# Substitutions in a nanobody directed at a putative acetyltransferase

The target was a putative acetyltransferase from Hyphomicrobiales, possibly a single domain of the protein. Its binding site comprised a β-strand, the loop following it, a neighbouring helix and the N-terminus.

Target sequence: MREADVPALAAMRRDDELQAQLLTVADALDDNAMAAWIERRTGEPGGAFQVVADARSEAFLGFVQVSHVHRRNRVGQGGLALASHARGQGFGHEAMALLLDYAARRLGLTKLMAEIRADNAASLRVHHAAGYRTVGLMTGHFHGRDGVHDVALLERHLGDMAS

Starting nanobody (VHH) sequence: QWQLVESGGGLVQAGGSLRLSCTASGFTLSSYNMGWYRQTAGNEREWVAFINRGGRTKYADSVEGRFTISRDNAKNTVYLQMNSLKPEDTAVYYCAAFPGKVVLRGYGHYWGQGTPVTVSS

The predicted pose of the binder on its target:
């Protein structure tokens, strides 16, 4: 992550619709709250927070994360978010492939979990195409500003990431 | 280990030519898109040229028509032919290999150490 990425990360955190798709609501939106959010995301022990960038231009496209890592079990929770200008161009599929590779090769994980709003068809398609399986539906699991939403629980075993 | 090593830089007069090479060891370039970048002191790195796995190329406006990127997968090498050089082309030139259109910052791509190019008037 670069200092130049901070405004784009803050803009994503301030995007209420995006945050609702990521199963959260940002309580405070001032600059101190943005810095604190970035520090929390980048400081999680055993996890990762990585900016997704265009390989050629190096332009900011979004981020991936691995959180809630259980070291002994080698399982974590994967996340992927794209800035609005980066959506619908196939970048999600490539970012997911990099997340899986990073989790397996850099973090030594054997499985990632994902929690996705059941109505987020785009994210479900990206995850299913990357080899995730839906393993459950958690009804009434997310309380957003616009109401209560169901959340799909997905898993991806990483044993096939050896090249 | 996996590395990229640039060579072919040096001092050249304006209007001259240089050919830069970038050779991979520890991995096979045929699976990667390749790019050339350049950087002057105190400035951000600038993209110069790109070639995908299938050989399709793109160039920055400032070099199009003068520079040609190519790859030789049998030699595990990518080249930058630089013609009609200008003093503004003076920089350290870096090659990079990446698997697709996106990277994670600091992951999913390889960078060389750089080769300096100086174009004198």
């Amino acid at each position: 992550m670069r200092e130049a990425d901070v405004p784009a990360l803050a803009a994503m955190r301030r995007d209420d619709e995006l945050q609702a798709q990521l199963l959260t609501v940002a309580d405070a939106l001032d600059d101190n709250a943005m810095a604190a959010w970035i520090e929390r995301r980048t400081g999680e022990p055993g996890g990762a927070f990585q900016v997704v960038a265009d390989a050629r231009s190096e332009a900011f496209l979004g981020f991936v994360q691995v959180s809630h890592v259980h070291r002994r079990n080698r399982v974590g929770q994967g996340g992927l978010a794209l800035a609005s200008h980066a959506r619908g161009q196939g970048f999600g599929h490539e970012a997911m492939a990099l997340l899986l590779d990073y989790a397996a090769r850099r973090l030594g994980l054997t499985k990632l979990m994902a929690e996705i709003r059941a109505d987020n068809a785009a994210s479900l398609r990206v995850h299913h195409a990357a080899g995730y399986r839906t393993v459950g539906l958690m009804t009434g699991h997310f309380h957003g500003r616009d109401g209560v939403h169901d959340v799909a629980l997905l898993e991806r075993h990483l044993g096939d990431m050896a090249s | 280990q996996w590395q990229l090593v640039e060579s072919g830089g040096g001092l050249v007069q304006a209007g001259g030519s240089l050919r830069l090479s970038c050779t991979a060891s520890g991995f096979t370039l045929s699976s990667y898109n390749m790019g050339w970048y350049r950087q002057t002191a105190g400035n951000e790195r600038e993209w110069v040229a790109f070639i995908n796995r299938g050989g399709r190329t793109k160039y920055a406006d400032s070099v199009e028509g003068r520079f040609t990127i190519s790859r030789d997968n049998a030699k595990n090498t990518v080249y930058l032919q630089m013609n009609s050089l200008k003093p503004e082309d003076t920089a350290v030139y870096y090659c990079a290999a990446f698997p697709g259109k996106v990277v994670l910052r600091g992951y999913g791509h390889y960078w060389g150490q750089g080769t300096p190019v100086t174009v004198s008037s």

None of these binders was made or assayed; all structures and binding effects were predicted. Residues are numbered sequentially along each chain, without an antibody numbering scheme.

In the starting model, the binder's CDR3 paired through its backbone with target V51, A53 and A55, and extended side chains towards the helix carrying target F91 to R106. Framework and CDR2 residues met the target loop at R56 and E58. At each step a script altered the working design, the best so far, and substitutions were carried forward only if predicted binding improved.

## 1. V103R

Binder V103, in CDR3, paired with the backbone of target A53 and rested against A53 and A55. With arginine here, predicted affinity fell. R103 kept the pairing and formed a salt bridge with target E58, but no longer packed against A53, and binder R45 lost its own bridge to E58. The arginine probably gave up a close nonpolar fit for a charge partner that was already engaged.

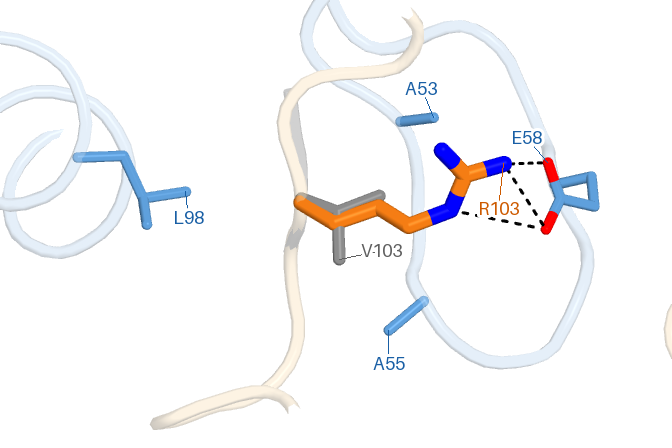
V103R near target A53, A55 and E58, with the old side chain in gray, the new one in orange and target residues in blue. Throughout, dashed lines are the polar contacts of just the one model drawn; some don't hold up in repeat predictions, and the text doesn't count them.

## 2. K101D

Binder K101 lay against target F91 and E94, and its backbone hydrogen-bonded to A55 and E94. Reversing its charge left predicted affinity about the same. The aspartate lost the packing and sat near the like charge of E94, yet kept the backbone bonds, suggesting that the main chain mattered most here.

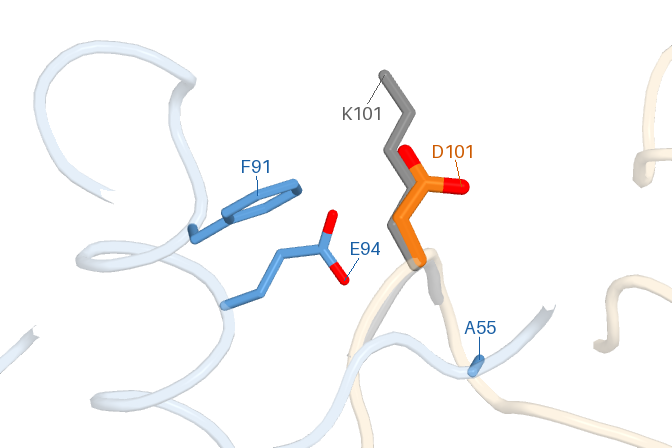
K101D beside target A55, F91 and E94.

## 3. V103F/R105F

Binder V103 touched target A53 and A55, while binder R105 contacted target R2, V51 and A53, formed a salt bridge with D5 and bonded to the E58 backbone. The double phenylalanine variant was a poorer predicted binder. Backbone pairing survived and F103 reached target D54 and E58, but the arginine's polar links disappeared, as did the bridge from binder R45 to E58. Bulk at 103 may have disturbed the adjacent framework contacts, although neither substitution was isolated.

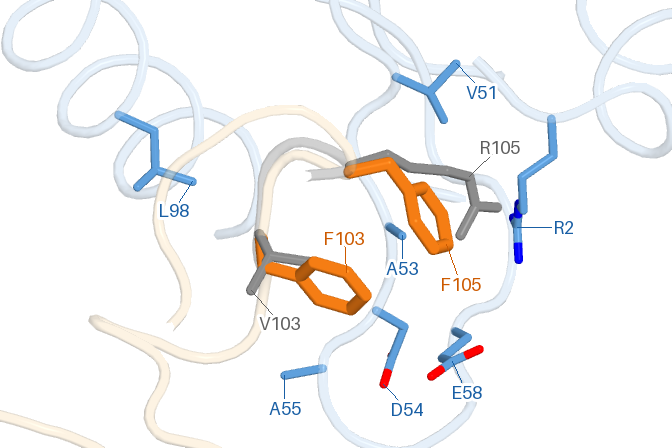
V103F/R105F with target R2, V51, A53, D54, A55 and E58.

## 4. Y107F/G108R

Binder Y107 hydrogen-bonded to target D101 and lay against D101, Y102 and R106 on the helix; binder G108 only grazed target L98. Predicted affinity fell when both were replaced. F107 retained Y102 and R106 but lost D101, and R108 made marginal contact with target R106. Either the missing hydroxyl or the added positive charge could have been responsible.

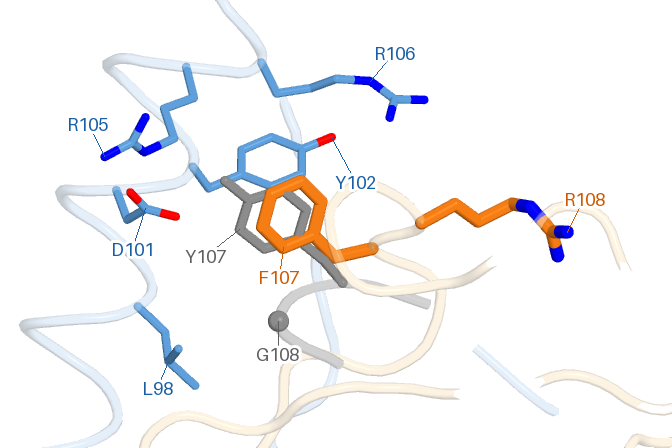
Y107F/G108R with target L98, D101, Y102, R105 and R106.

## 5. K101D/R105I

This step replaced binder K101, which touched target F91 and E94, and binder R105, the salt-bridge partner of target D5. Predicted affinity was essentially unchanged. I105 kept the backbone pairing with target V51 and packed against R2, V51, A53 and E58. The salt bridge thus seemed dispensable, perhaps because its loss was offset by relief of repulsion from target R2.

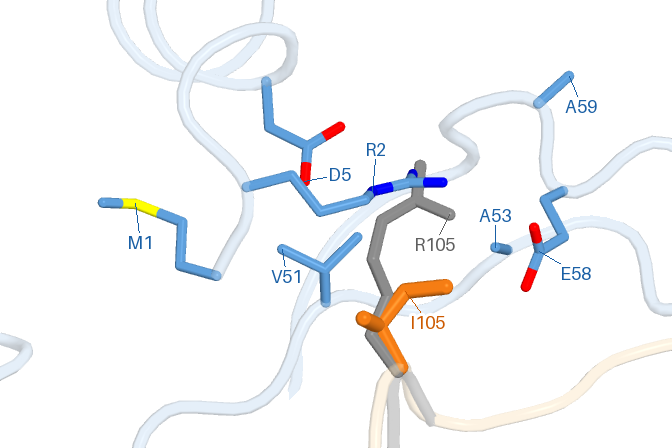
R105I among target R2, D5, V51, A53 and E58.

## 6. K101G/Y107A

Both substitutions trimmed binder side chains facing the helix: K101 at target F91 and E94, and Y107 at target D101, Y102 and R106. The result was a poorer predicted binder. G101 preserved its backbone bonds, while A107 gained one to target Q50 but packed only against Y102. Given the tolerance seen in step 2, losing the tyrosine was the likelier cause, though glycine's flexibility may have contributed.

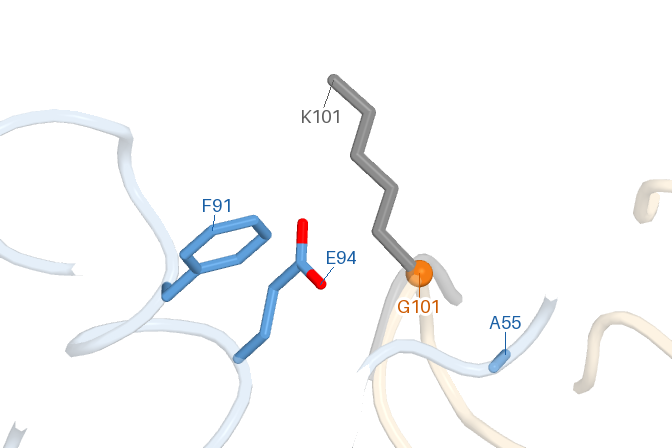
K101G near target A55, F91 and E94.

## 7. Y107P

Proline replaced binder Y107, which had lain along the helix and bonded to target D101. Predicted affinity dropped. P107 scarcely reached target R106, and binder L104 and R105 lost contact with target V52 and A53, respectively. A new salt bridge between binder E44 and target R2 apparently did not make up for the lost packing.

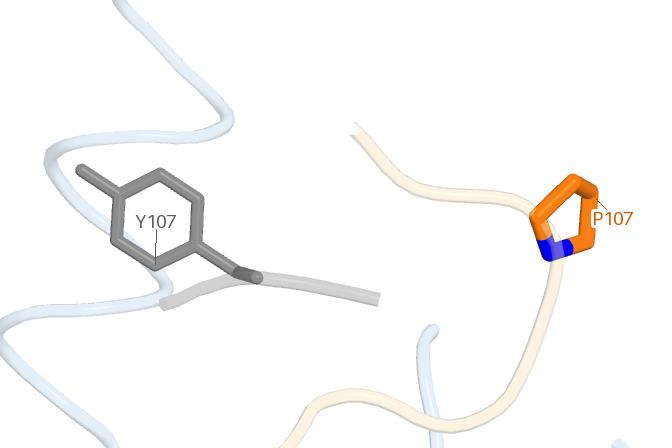
Y107P, with the old binder superimposed on the new pose.

## 8. K58G

Binder K58, in CDR2, sat close to the like charge of target R56. Removing its side chain made little difference to predicted affinity. G58 had no stable target contact, so any repulsion relieved was probably minor.

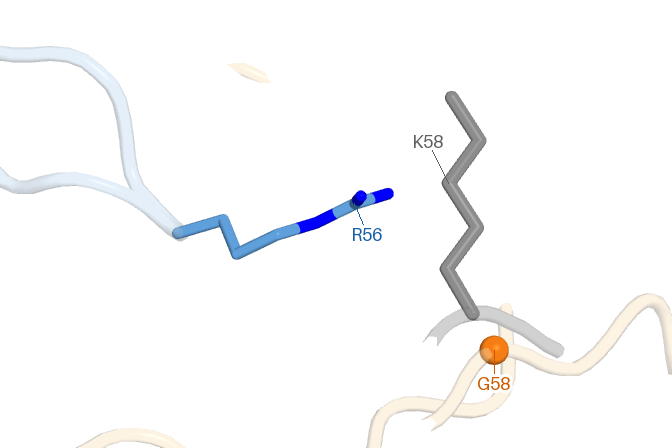
K58G beside target R56.

## 9. K58I

The same binder lysine, next to target R56, was exchanged for a branched hydrophobic residue. The variant was a comparable predicted binder. I58 only brushed R56, consistent with a peripheral position.

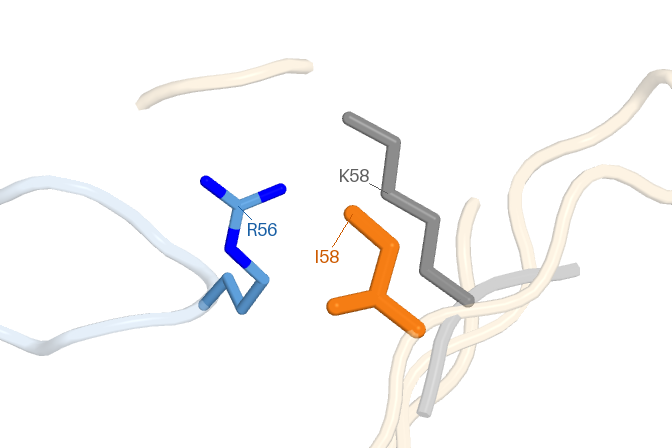
K58I beside target R56.

## 10. Y107D

Aspartate took the place of binder Y107, whose ring had touched target D101, Y102 and R106. Predicted affinity held roughly steady. D107 still contacted Y102 and, despite lying near the acidic target D101, formed a salt bridge with target R105. That bridge plausibly compensated for the ring.

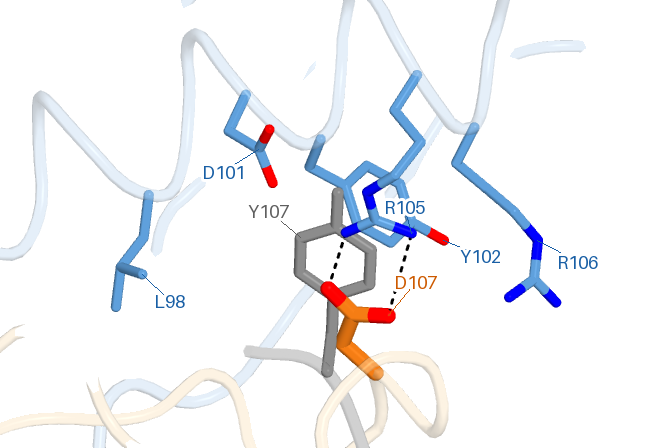
Y107D with target L98, D101, Y102, R105 and R106.

## 11. V102D/Y107K

Binder V102 nestled among target V52, L61, F91 and E94, and binder Y107 adjoined target D101, Y102 and R106. With both positions charged, predicted affinity fell sharply. No reliable pose emerged, so new contacts could not be assigned. Burying a carboxylate in a largely hydrophobic patch would be costly, and lysine might be repelled by the helix's arginines, but both explanations remained conjecture.

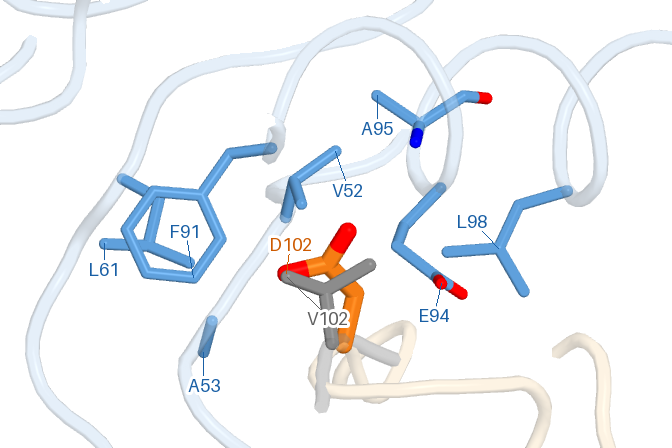
V102D among target V52, L61, F91, E94, A95 and L98.

## 12. F98I/L104V

In CDR3, binder F98 touched target A55, while binder L104 occupied a pocket between strand and helix, lined by target Q50, V52, V64, L98 and Y102. The smaller pair gave a poorer predicted binder. I98 hardly met A55, and V104 reached only Q50 and L98. Reduced packing was the likely cost, although it could not be apportioned between the sites.

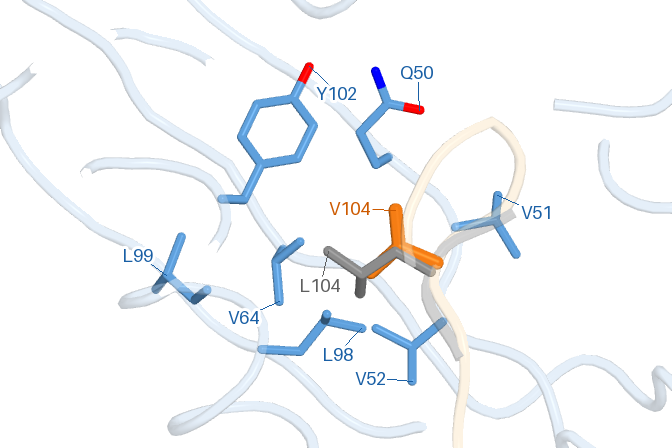
L104V with target Q50, V52, V64, L98, L99 and Y102.

## 13. Y107T

Threonine offered a shorter hydroxyl-bearing side chain in place of binder Y107, the hydrogen-bond partner of target D101. Predicted affinity declined. T107 touched only target Y102. It presumably lacked the reach of tyrosine and, unlike aspartate, had no compensating salt bridge.

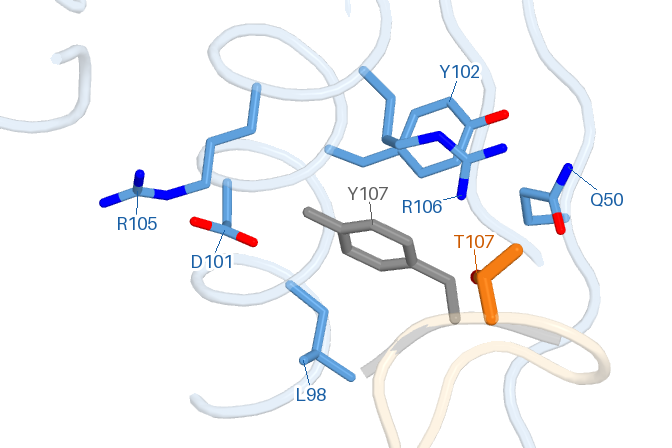
Y107T near target Q50, D101, Y102, R105 and R106.

## 14. F98G

Binder F98, whose ring rested on target A55, was reduced to glycine. This made a poorer predicted binder. G98 had no persistent target contact, and binder Y37 lost its hydrogen bonds to the backbone of target A55 and R56. The ring may therefore have helped seat the framework against the target loop.

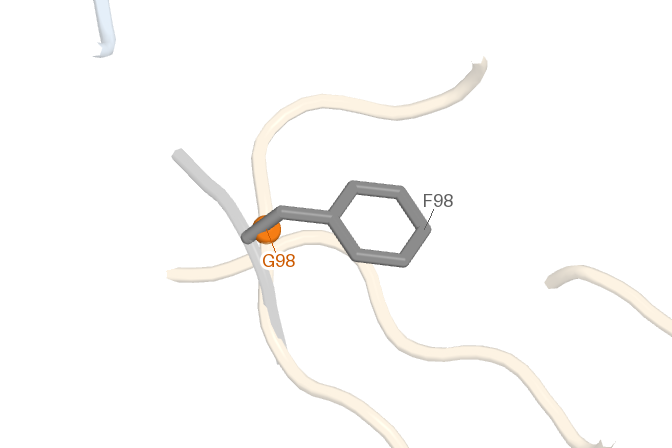
F98G, with the old binder overlaid on the new pose.

## 15. L104F

Binder L104, enclosed by target Q50, V52, V64, L98 and Y102, was changed to phenylalanine. Predicted affinity rose, and the variant became the working design. F104 kept the leucine's partners and also reached target L99, suggesting that the larger ring filled the pocket more completely. Nearby, binder V102 gained target A95 while losing L61 and its backbone bond to E94, and binder Y107 gained target L98.

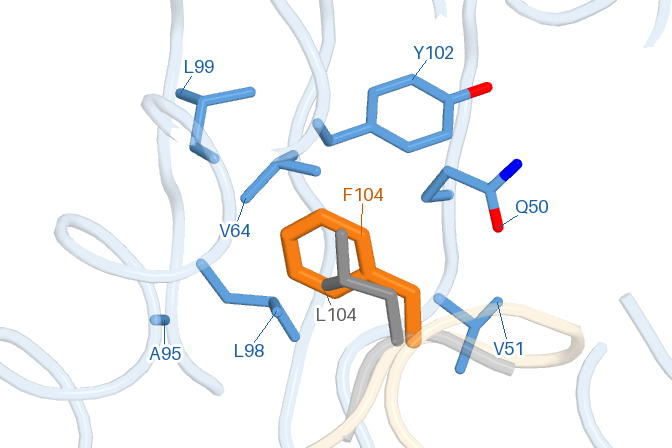
L104F among target Q50, V64, A95, L98, L99 and Y102.

## 16. K58A/F98Y

In the new working design, binder K58 lay against the like-charged target R56, and binder F98 touched target A55 and R56. The double variant was a better predicted binder, and both substitutions were carried forward. A58 made only glancing contact with R56, while Y98 kept a ring against A55. Reduced repulsion may have helped, but removing the lysine alone had been neutral in steps 8 and 9, and the tyrosine showed no new hydrogen bond to the target. The contacts did not explain the gain, and neither substitution could be credited alone.

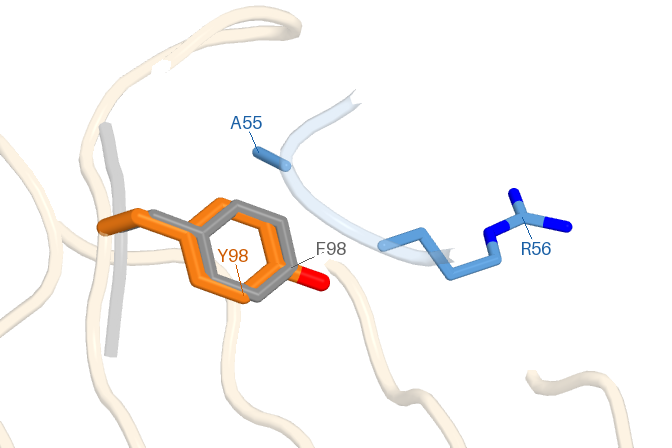
F98Y beside target A55 and R56.

## 17. F104L/R105E

Binder F104, which reached target L99 in the pocket, reverted to leucine, and binder R105, bridged to target D5, became glutamate. The variant was a far poorer predicted binder. L104 lost L99, while E105 bonded to the backbone of target M1 and R2 but placed negative charge beside D5. The reversion probably undid the gain of step 15, and repulsion may have deepened the loss.

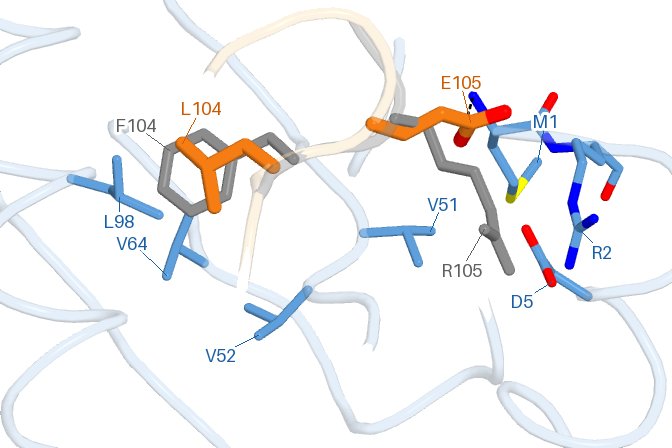
F104L/R105E with target M1, R2, D5, V51, V52, V64 and L98.

## 18. G106S

Binder G106 hydrogen-bonded through its backbone to target Q50. Serine left predicted affinity about where it was and was not adopted. S106 kept that bond and added a side-chain bond to Q50, which may have done little more than replace bonds to water.

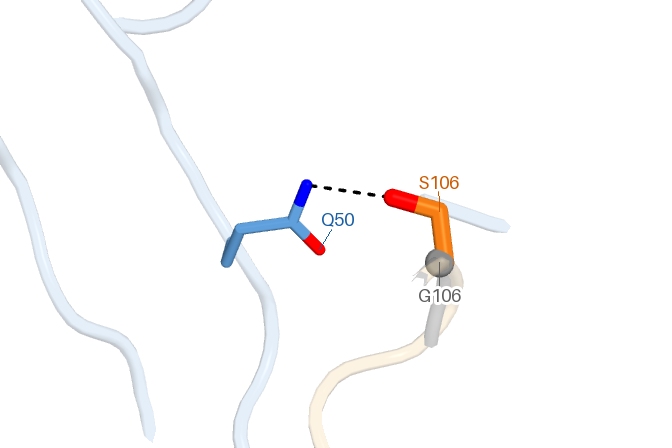
G106S beside target Q50.

## The final design and the target's preferences

The best design was that of step 16, carrying K58A/F98Y/L104F. It was a far better predicted binder than the starting nanobody, and its interface was modelled with confidence.

Final sequence: QWQLVESGGGLVQAGGSLRLSCTASGFTLSSYNMGWYRQTAGNEREWVAFINRGGRTAYADSVEGRFTISRDNAKNTVYLQMNSLKPEDTAVYYCAAYPGKVVFRGYGHYWGQGTPVTVSS

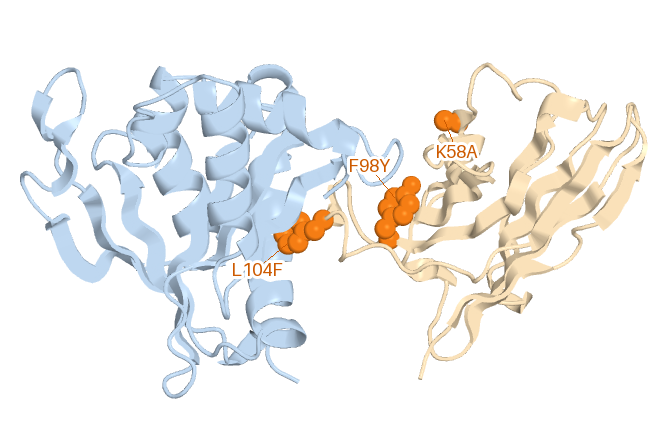
The final complex, with the target in pale blue, the binder in pale orange and side chains that differ from the start as orange spheres.

The predictions favored a CDR3 paired through the backbone of binder positions 101, 103 and 105 with target A55, A53 and V51, with hydrophobic side chains at 102 and 104 lodged between strand and helix. Phenylalanine was the best residue tried at 104, and valine remained preferred at 102 and 103. On either side, the models favored an aromatic ring at binder 98, against target A55, and a residue at binder 107 able to make a polar link to the helix: tyrosine to target D101 or, about equally, aspartate to target R105. Binder Y37, R45, W47, F50, H109 and W111 completed the interface around target A55, R56 and E58.

Binder positions 58, 101 and 106 tolerated change, and 105 accepted isoleucine alongside K101D. The predictions argued against arginine at 103, glycine at 98, and proline or threonine at 107. On the less direct evidence of paired substitutions, they also disfavored a bulky ring at 103, a smaller residue at 104 and, most strongly, acidic side chains at binder 102, in the hydrophobic patch, or binder 105, beside target D5.